Reading side-chain changes in a minibinder against a DUF1488 family protein

The target, a DUF1488 family protein from the Rhizobium/Agrobacterium group: MDNIVEIELCEPAPFLFGENGHLGVTDGTSVWIVAVTREAMIATADPPEASLKRLVRYADLYRDMAEAMLTRGEAQDGKIWIFEKDIIARRSPRRSGFDRAEARPRPPVRTSDG

The starting minibinder, 75 residues long: MKKKRRKVRIKLPRIPLFSLFAFISKFVKENPDISKILIEVDQGDYTEYFAVIADEEGYFSIEEVREEEFEALLQ

Here is the predicted structure of the unmutated complex.
């Protein structure tokens, strides 16, 4: 059996505290705060931007990242931090053989761009 | 053009940060005409000051500010 933690966005709605974004997620029993650094928001998409709009637009992405991090046991004291390195790792999956020379991934295709 | 955006000042006792965030989220949703919330949290020996900017869609941002900036924002 897979131990998949399914979480949904919950209150509080996405907000900035200082330069970092925050949003709530829940599995129906527990609540966690997902904190997204300024640098992570900048790295999330082109153009580089750290803003409340960026946070709101990509809230589902950050929830999905937090879900994976929870599944791996990476929450600490009810908080899940998403750093720039976490965004970069996701954009450059282990595609490996020659990935070191061309780490310039595009945004995920699941956006409503198209 | 008659749409007024108000600000309010709120004084709170010591509370955990998560409770502060939840309070602000609820307050913003319940008061769509308020664009700025200036919050003092009494810690006993000192006071923490926060400035909250709410947008038209009910999202908000929070900044911890110094007392001098807080007083200037009240003007």

The site runs from a target loop, E11 to P14, into a strand carrying F15, L16 and F17, followed by G18. Target residues V31, I33, L52 and V56 add hydrophobic surface nearby. All structures and binding effects described here are predicted by computation, and none has been measured.

The starting binder lays its fourth strand along the target strand, with backbone hydrogen bonds from binder F60 and I62, while binder Y59 rests against target A13, P14, L52 and V56. From the binder's first helix, F18 and F21 cover hydrophobic surface, and S25 and K29 make polar contacts with target E11. Each variant is built on the current lead, the best design so far, and compared with it. Changes always refer to binder residues.

Problem. What happens when A22L in the first helix is combined with S61A in the fourth strand?

Solution. The variant ranks far better and becomes the current lead. A22 has no lasting target contact, whereas the longer leucine reaches target E11 and P12. Position 61 touches target L16 as either serine or alanine, and binder L17 gains contact with target F17. Added hydrophobic coverage plausibly helps, but neither change can be credited alone.

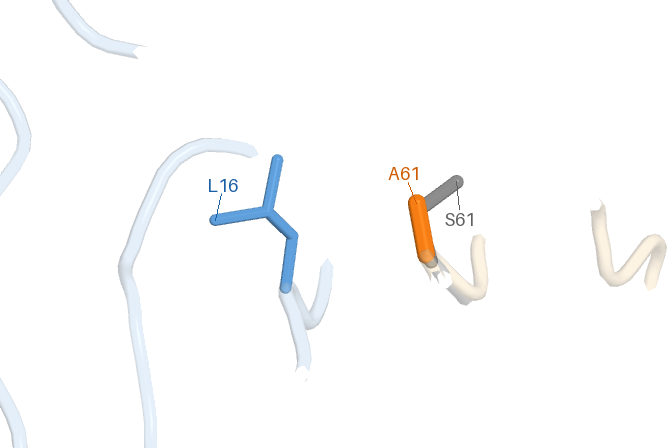
S61A beside target L16, with the old side chain in gray, the new one in orange and the target in blue. These views use one predicted model apiece and draw its polar contacts as dashes; only those that persist from model to model count as bonds in the text.

Problem. How does I62M, in the fourth strand, affect predicted binding?

Solution. Computed binding goes up, and M62 is carried forward. Methionine keeps the backbone hydrogen bonds to target L16 and G18 and the packing against target F17. It gives up isoleucine's contact with target F15, and binder L17 loses target F17. These losses do not explain the gain, though a flexible, unbranched side chain may fit more comfortably here.

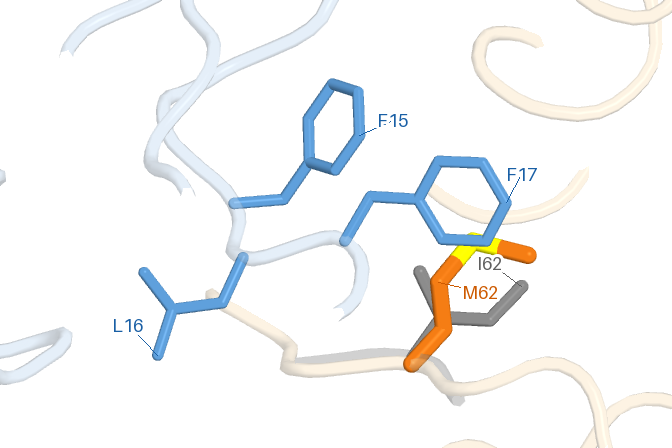
I62M with target F15, L16 and F17.

Problem. Two phenylalanines change, F18Y in the helix and F60M in the strand. How does the variant rank?

Solution. It ranks far worse and is dropped. In the current lead, F18 sits against target P12, V31 and I33, while F60 meets target F15. The variant cannot be placed reliably on the target, so its contacts are unknown. Burying a hydroxyl at 18 or losing the ring at 60 could each be costly.

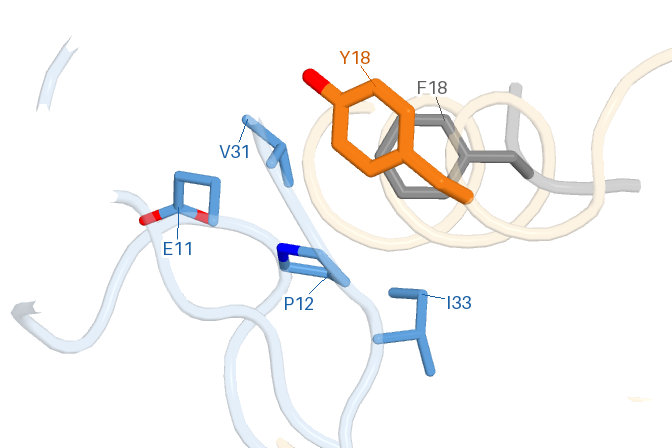
F18Y with target E11, P12, V31 and I33.

Problem. What follows from F18Q together with M62G?

Solution. The pair is predicted to be strongly deleterious. Q18 still touches target I33 and hydrogen-bonds to the backbone of target D77, but leaves target P12 and V31. G62 retains its backbone bonds but has no side chain to offer target F17. Binder F21 gains target H22, while binder Y59 loses target P14 and binder F60 loses its backbone bond to target L16. The new contacts apparently cannot repay the lost packing and strand pairing.

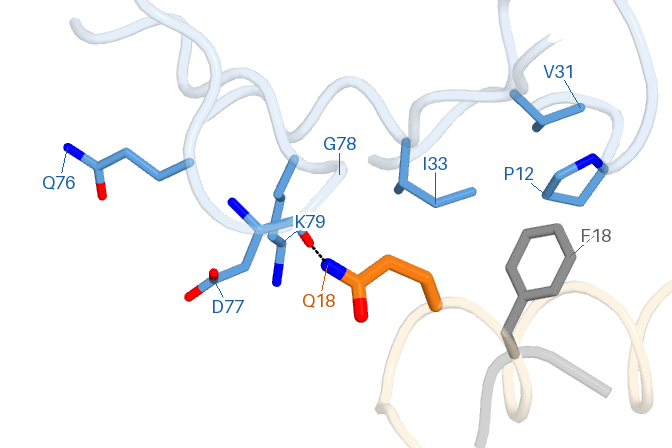
F18Q with target P12, V31, I33 and the stretch around D77.

Problem. How do the neighboring strand changes Y59R and F60W fare?

Solution. They are far inferior by the score. Arginine keeps only target L52 from the tyrosine's partners, losing A13, P14 and V56. W60 preserves the contact with target F15 and the backbone bond to target L16, and binder F21 gains target I33. The visible loss is at 59, where a charged chain replaces a ring on nonpolar surface, although W60 may share the blame.

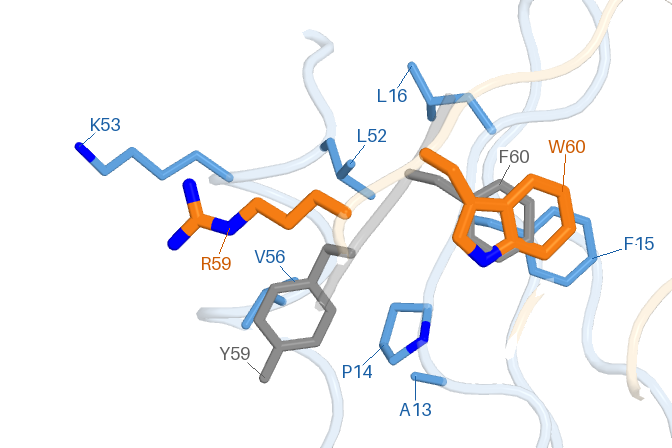
Y59R and F60W with target A13 to L16, L52 and V56.

Problem. The helix receives F21W and K26R. Which way does computed binding move?

Solution. It goes up, and both changes join the current lead. The larger ring at 21 keeps target F15 and F17, releases P12 and reaches H22 and I33. Unlike K26, R26 lies against target E11 and forms a salt bridge with it, while binder S25 and K29 lose their bonds to that glutamate. Binder L17 regains target F17. Broader aromatic packing, the new charge pairing or both may be responsible.

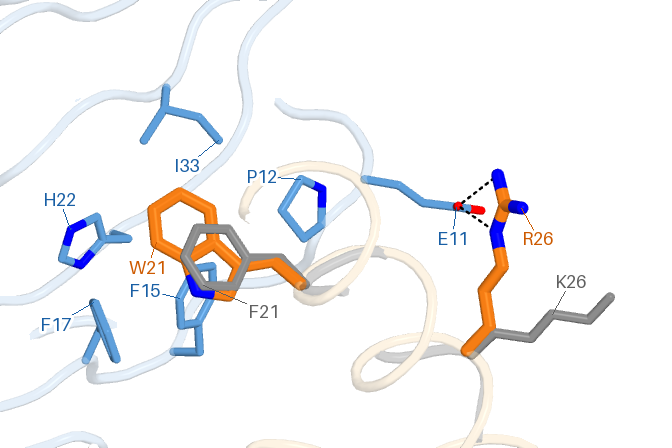
F21W and K26R with target E11, P12, F15, F17, H22 and I33.

Problem. What is the effect of K2N, in a loop, with L17Q, in the helix?

Solution. The combination is predicted to be roughly neutral and is not kept. Position 2 makes no persistent target contact in either form. Binder L17 packs against target F17, which glutamine only grazes, so this particular contact seems dispensable.

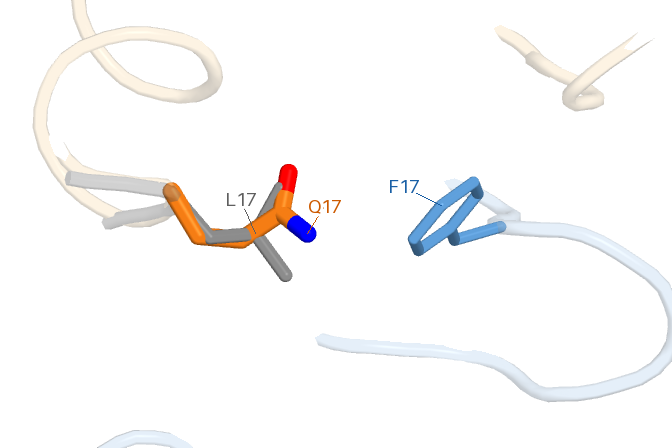
L17Q beside target F17.

Problem. E63R reverses a charge in the fourth strand. What does the prediction say?

Solution. The change is predicted to diminish binding sharply, and the current lead stays. E63 only brushes target G18, yet the arginine variant has no dependable bound arrangement. So faint a contact does not explain the loss; an effect on electrostatics or on the binder's own structure is possible.

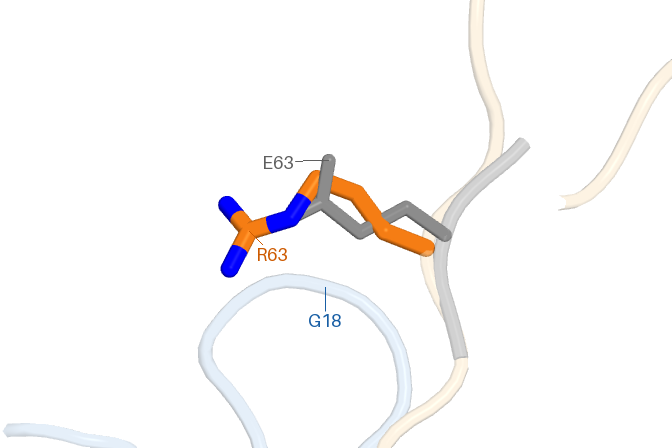
E63R near target G18.

Problem. How does E63R behave when accompanied by R9K in the first strand?

Solution. This variant also ranks far worse. Position 9 stays out of steady contact with the target, and R63 skims target G18 much as glutamate does. Binder W21 gains target P12, while binder R26 loses its salt bridge to target E11. The repeated result suggests that arginine is unsuitable at 63, for reasons its local contacts leave open.

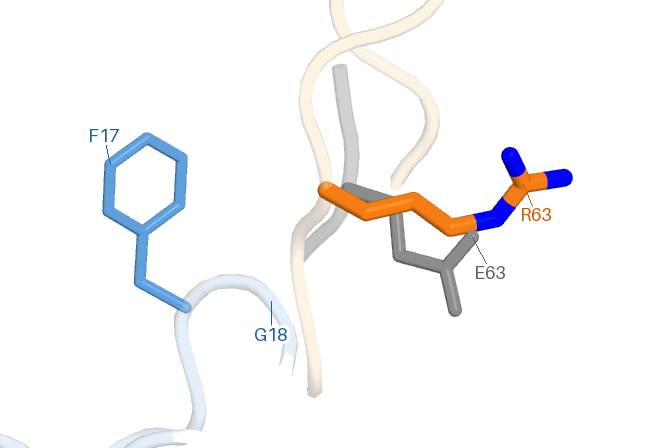
E63R with target F17 and G18.

Problem. What does M62W do on its own?

Solution. Computed binding goes down steeply, so M62 remains. Methionine combines packing on target F17 with backbone bonds to target L16 and G18, whereas the tryptophan variant yields no trustworthy model of the complex. A bulky, rigid ring may be hard to accommodate where the two strands pair.

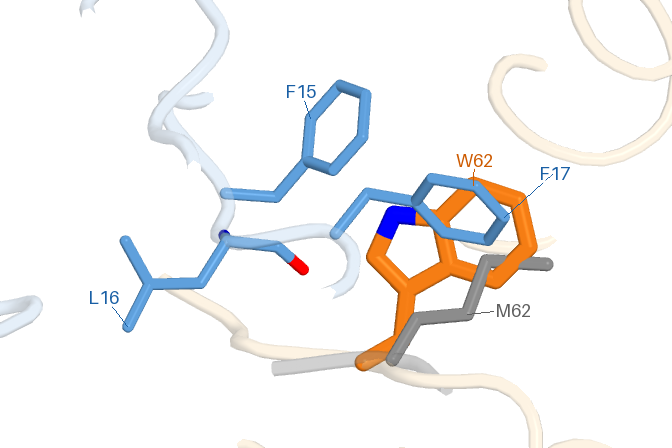
M62W with target F15, L16 and F17.

Problem. Where does a variant carrying W21F and R26A stand?

Solution. It is inferior by the score and is set aside. F21 returns to target P12, F15 and F17, giving up H22 and I33, and A26 no longer engages target E11. Binder S25 and K29 resume their bonds to that glutamate, and binder M62 gains target F15. These gains seem insufficient to replace W21 and R26, whose separate shares remain unresolved.

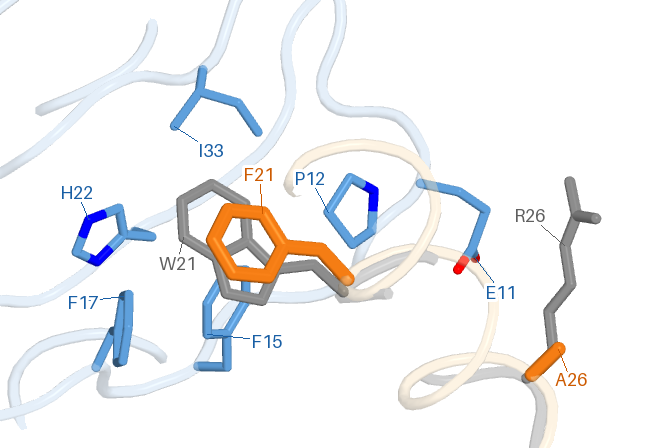
W21F and R26A with target E11, P12, F15, F17, H22 and I33.

Problem. Consider A61W and E63S, both in the fourth strand. What is their joint effect?

Solution. They are predicted to be highly deleterious. In the current lead, A61 touches target L16 and E63 lies at the edge of contact with target G18. The variant's placement is too uncertain to read. Tryptophan may crowd a position that accepts alanine and serine, but removing the glutamate could also matter.

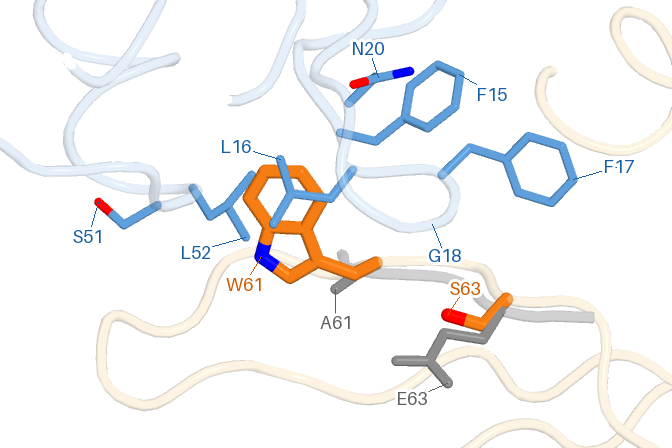
A61W and E63S laid onto the current lead's pose, with target F15 to G18, N20, S51 and L52.

Problem. How does the single helix change W21L compare with the current lead?

Solution. It ranks far worse. Tryptophan spans target F15, F17, H22 and I33, while leucine reaches only F15. With no other change involved, this suggests that being hydrophobic is not enough at 21 and that the patch favors a broad aromatic ring.

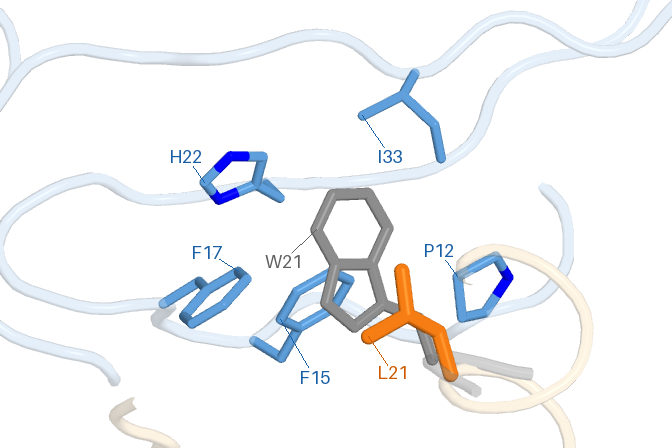
W21L with target P12, F15, F17, H22 and I33.

Problem. E64Q removes a charge from the fourth strand. What results?

Solution. The variant ranks about the same, and E64 is retained. Glutamate and glutamine, similar in shape, both make only glancing contact with target F17. The charge here appears to matter little.

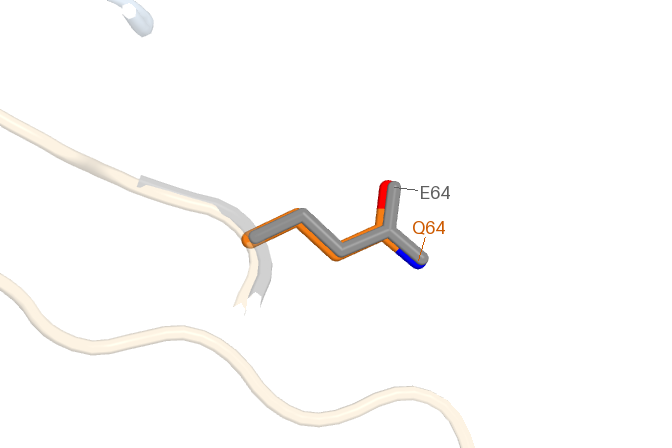
E64Q, with no target residue near enough to be drawn.

Problem. What is predicted for Y59M alone?

Solution. It is predicted to diminish binding greatly. Methionine still meets target P14, L52 and V56 but loses A13. That modest difference in contacts hardly accounts for the size of the drop. Since arginine here also appears in a much poorer variant, tyrosine's flat, rigid ring probably fills this surface better than a flexible chain.

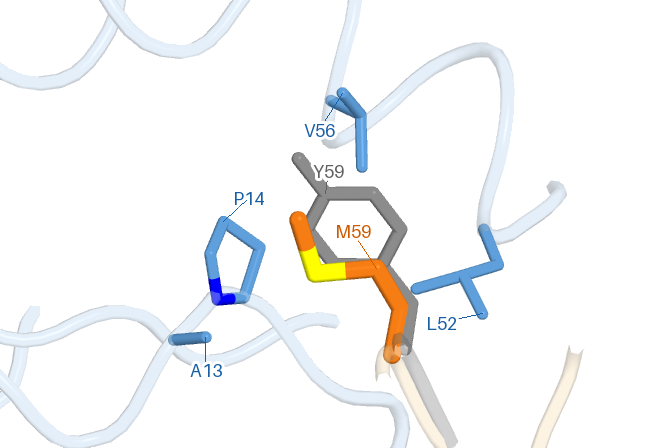
Y59M with target A13, P14, L52 and V56.

Problem. K29L in the helix is paired with A61P in the strand. How does the design respond?

Solution. It is far inferior by the score. In the current lead, K29 scarcely reaches target A13 and A61 rests on target L16; the variant has no reliable docked position. Proline lacks an amide hydrogen and restricts the backbone, so it may distort the strand between the hydrogen-bonding residues 60 and 62. A contribution from K29L cannot be excluded.

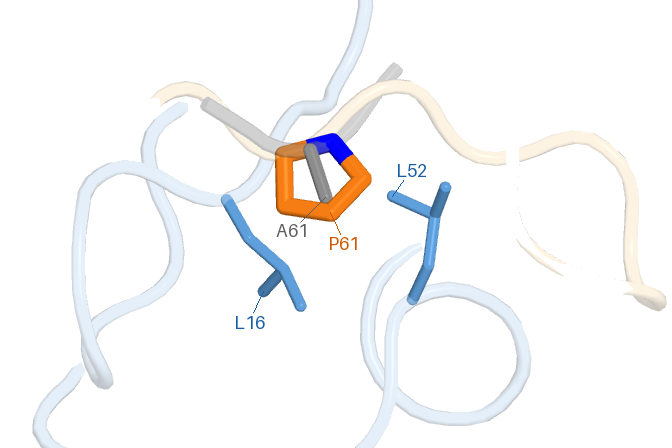
A61P laid onto the current lead's pose, with target L16 and L52.

Problem. What comes of introducing two aromatic residues, L22F and E64W?

Solution. Computed binding goes down, and neither change is kept. F22 touches target E11 but loses leucine's contact with target P12. W64 now packs against target F17, and binder K29 regains its salt bridge to target E11. Leucine may suit the target loop better, though the two changes are not separated. Added contacts evidently do not guarantee a better rank.

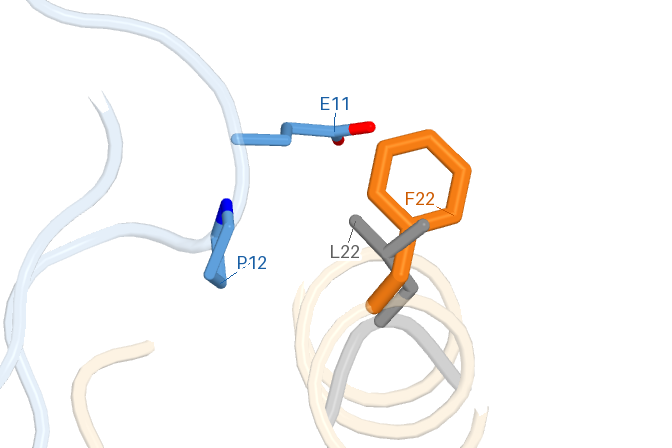
L22F with target E11 and P12.

The best design overall carries F21W, A22L, K26R, S61A and I62M. It ranks far better than the start, and its interface is predicted with confidence.

Its sequence: MKKKRRKVRIKLPRIPLFSLWLFISRFVKENPDISKILIEVDQGDYTEYFAVIADEEGYFAMEEVREEEFEALLQ

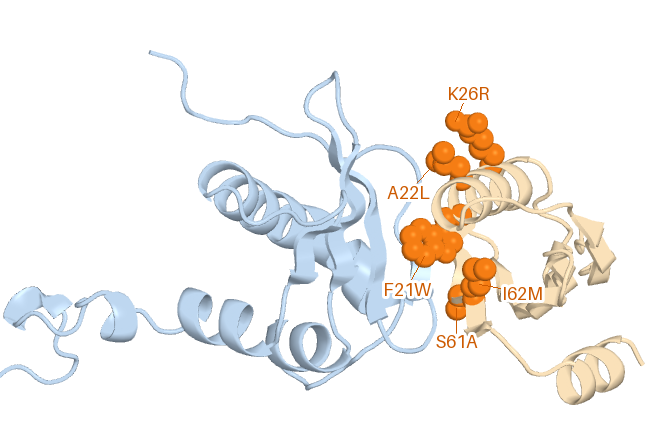
The whole final complex, with the target in pale blue, the binder in pale orange and side chains that differ from the start as orange spheres.

The predictions favor a binder that pairs a strand with the target and covers the adjoining hydrophobic surface with a helix. On the strand, positions 60 and 62 supply backbone hydrogen bonds to target L16 and G18. The preferred side chains are tyrosine at 59 against target A13, P14, L52 and V56, phenylalanine at 60 against target F15, a small residue at 61 beside target L16, and methionine at 62 against target F17, which binder F50 also touches.

On the helix, the predictions favor phenylalanine at 18 for target P12, V31 and I33, and a large aromatic at 21 for target F15, F17, H22 and I33. Leucine at 22 and arginine at 26 engage the target loop around E11, although each is supported only by paired changes. Binder positions 2, 17 and 64 tolerate the polar amides tried there.

The single changes to avoid are leucine at 21, methionine at 59, tryptophan at 62 and arginine at 63. Paired changes also argue, less directly, against polar groups at 18, arginine at 59, tryptophan or proline at 61, and glycine at 62.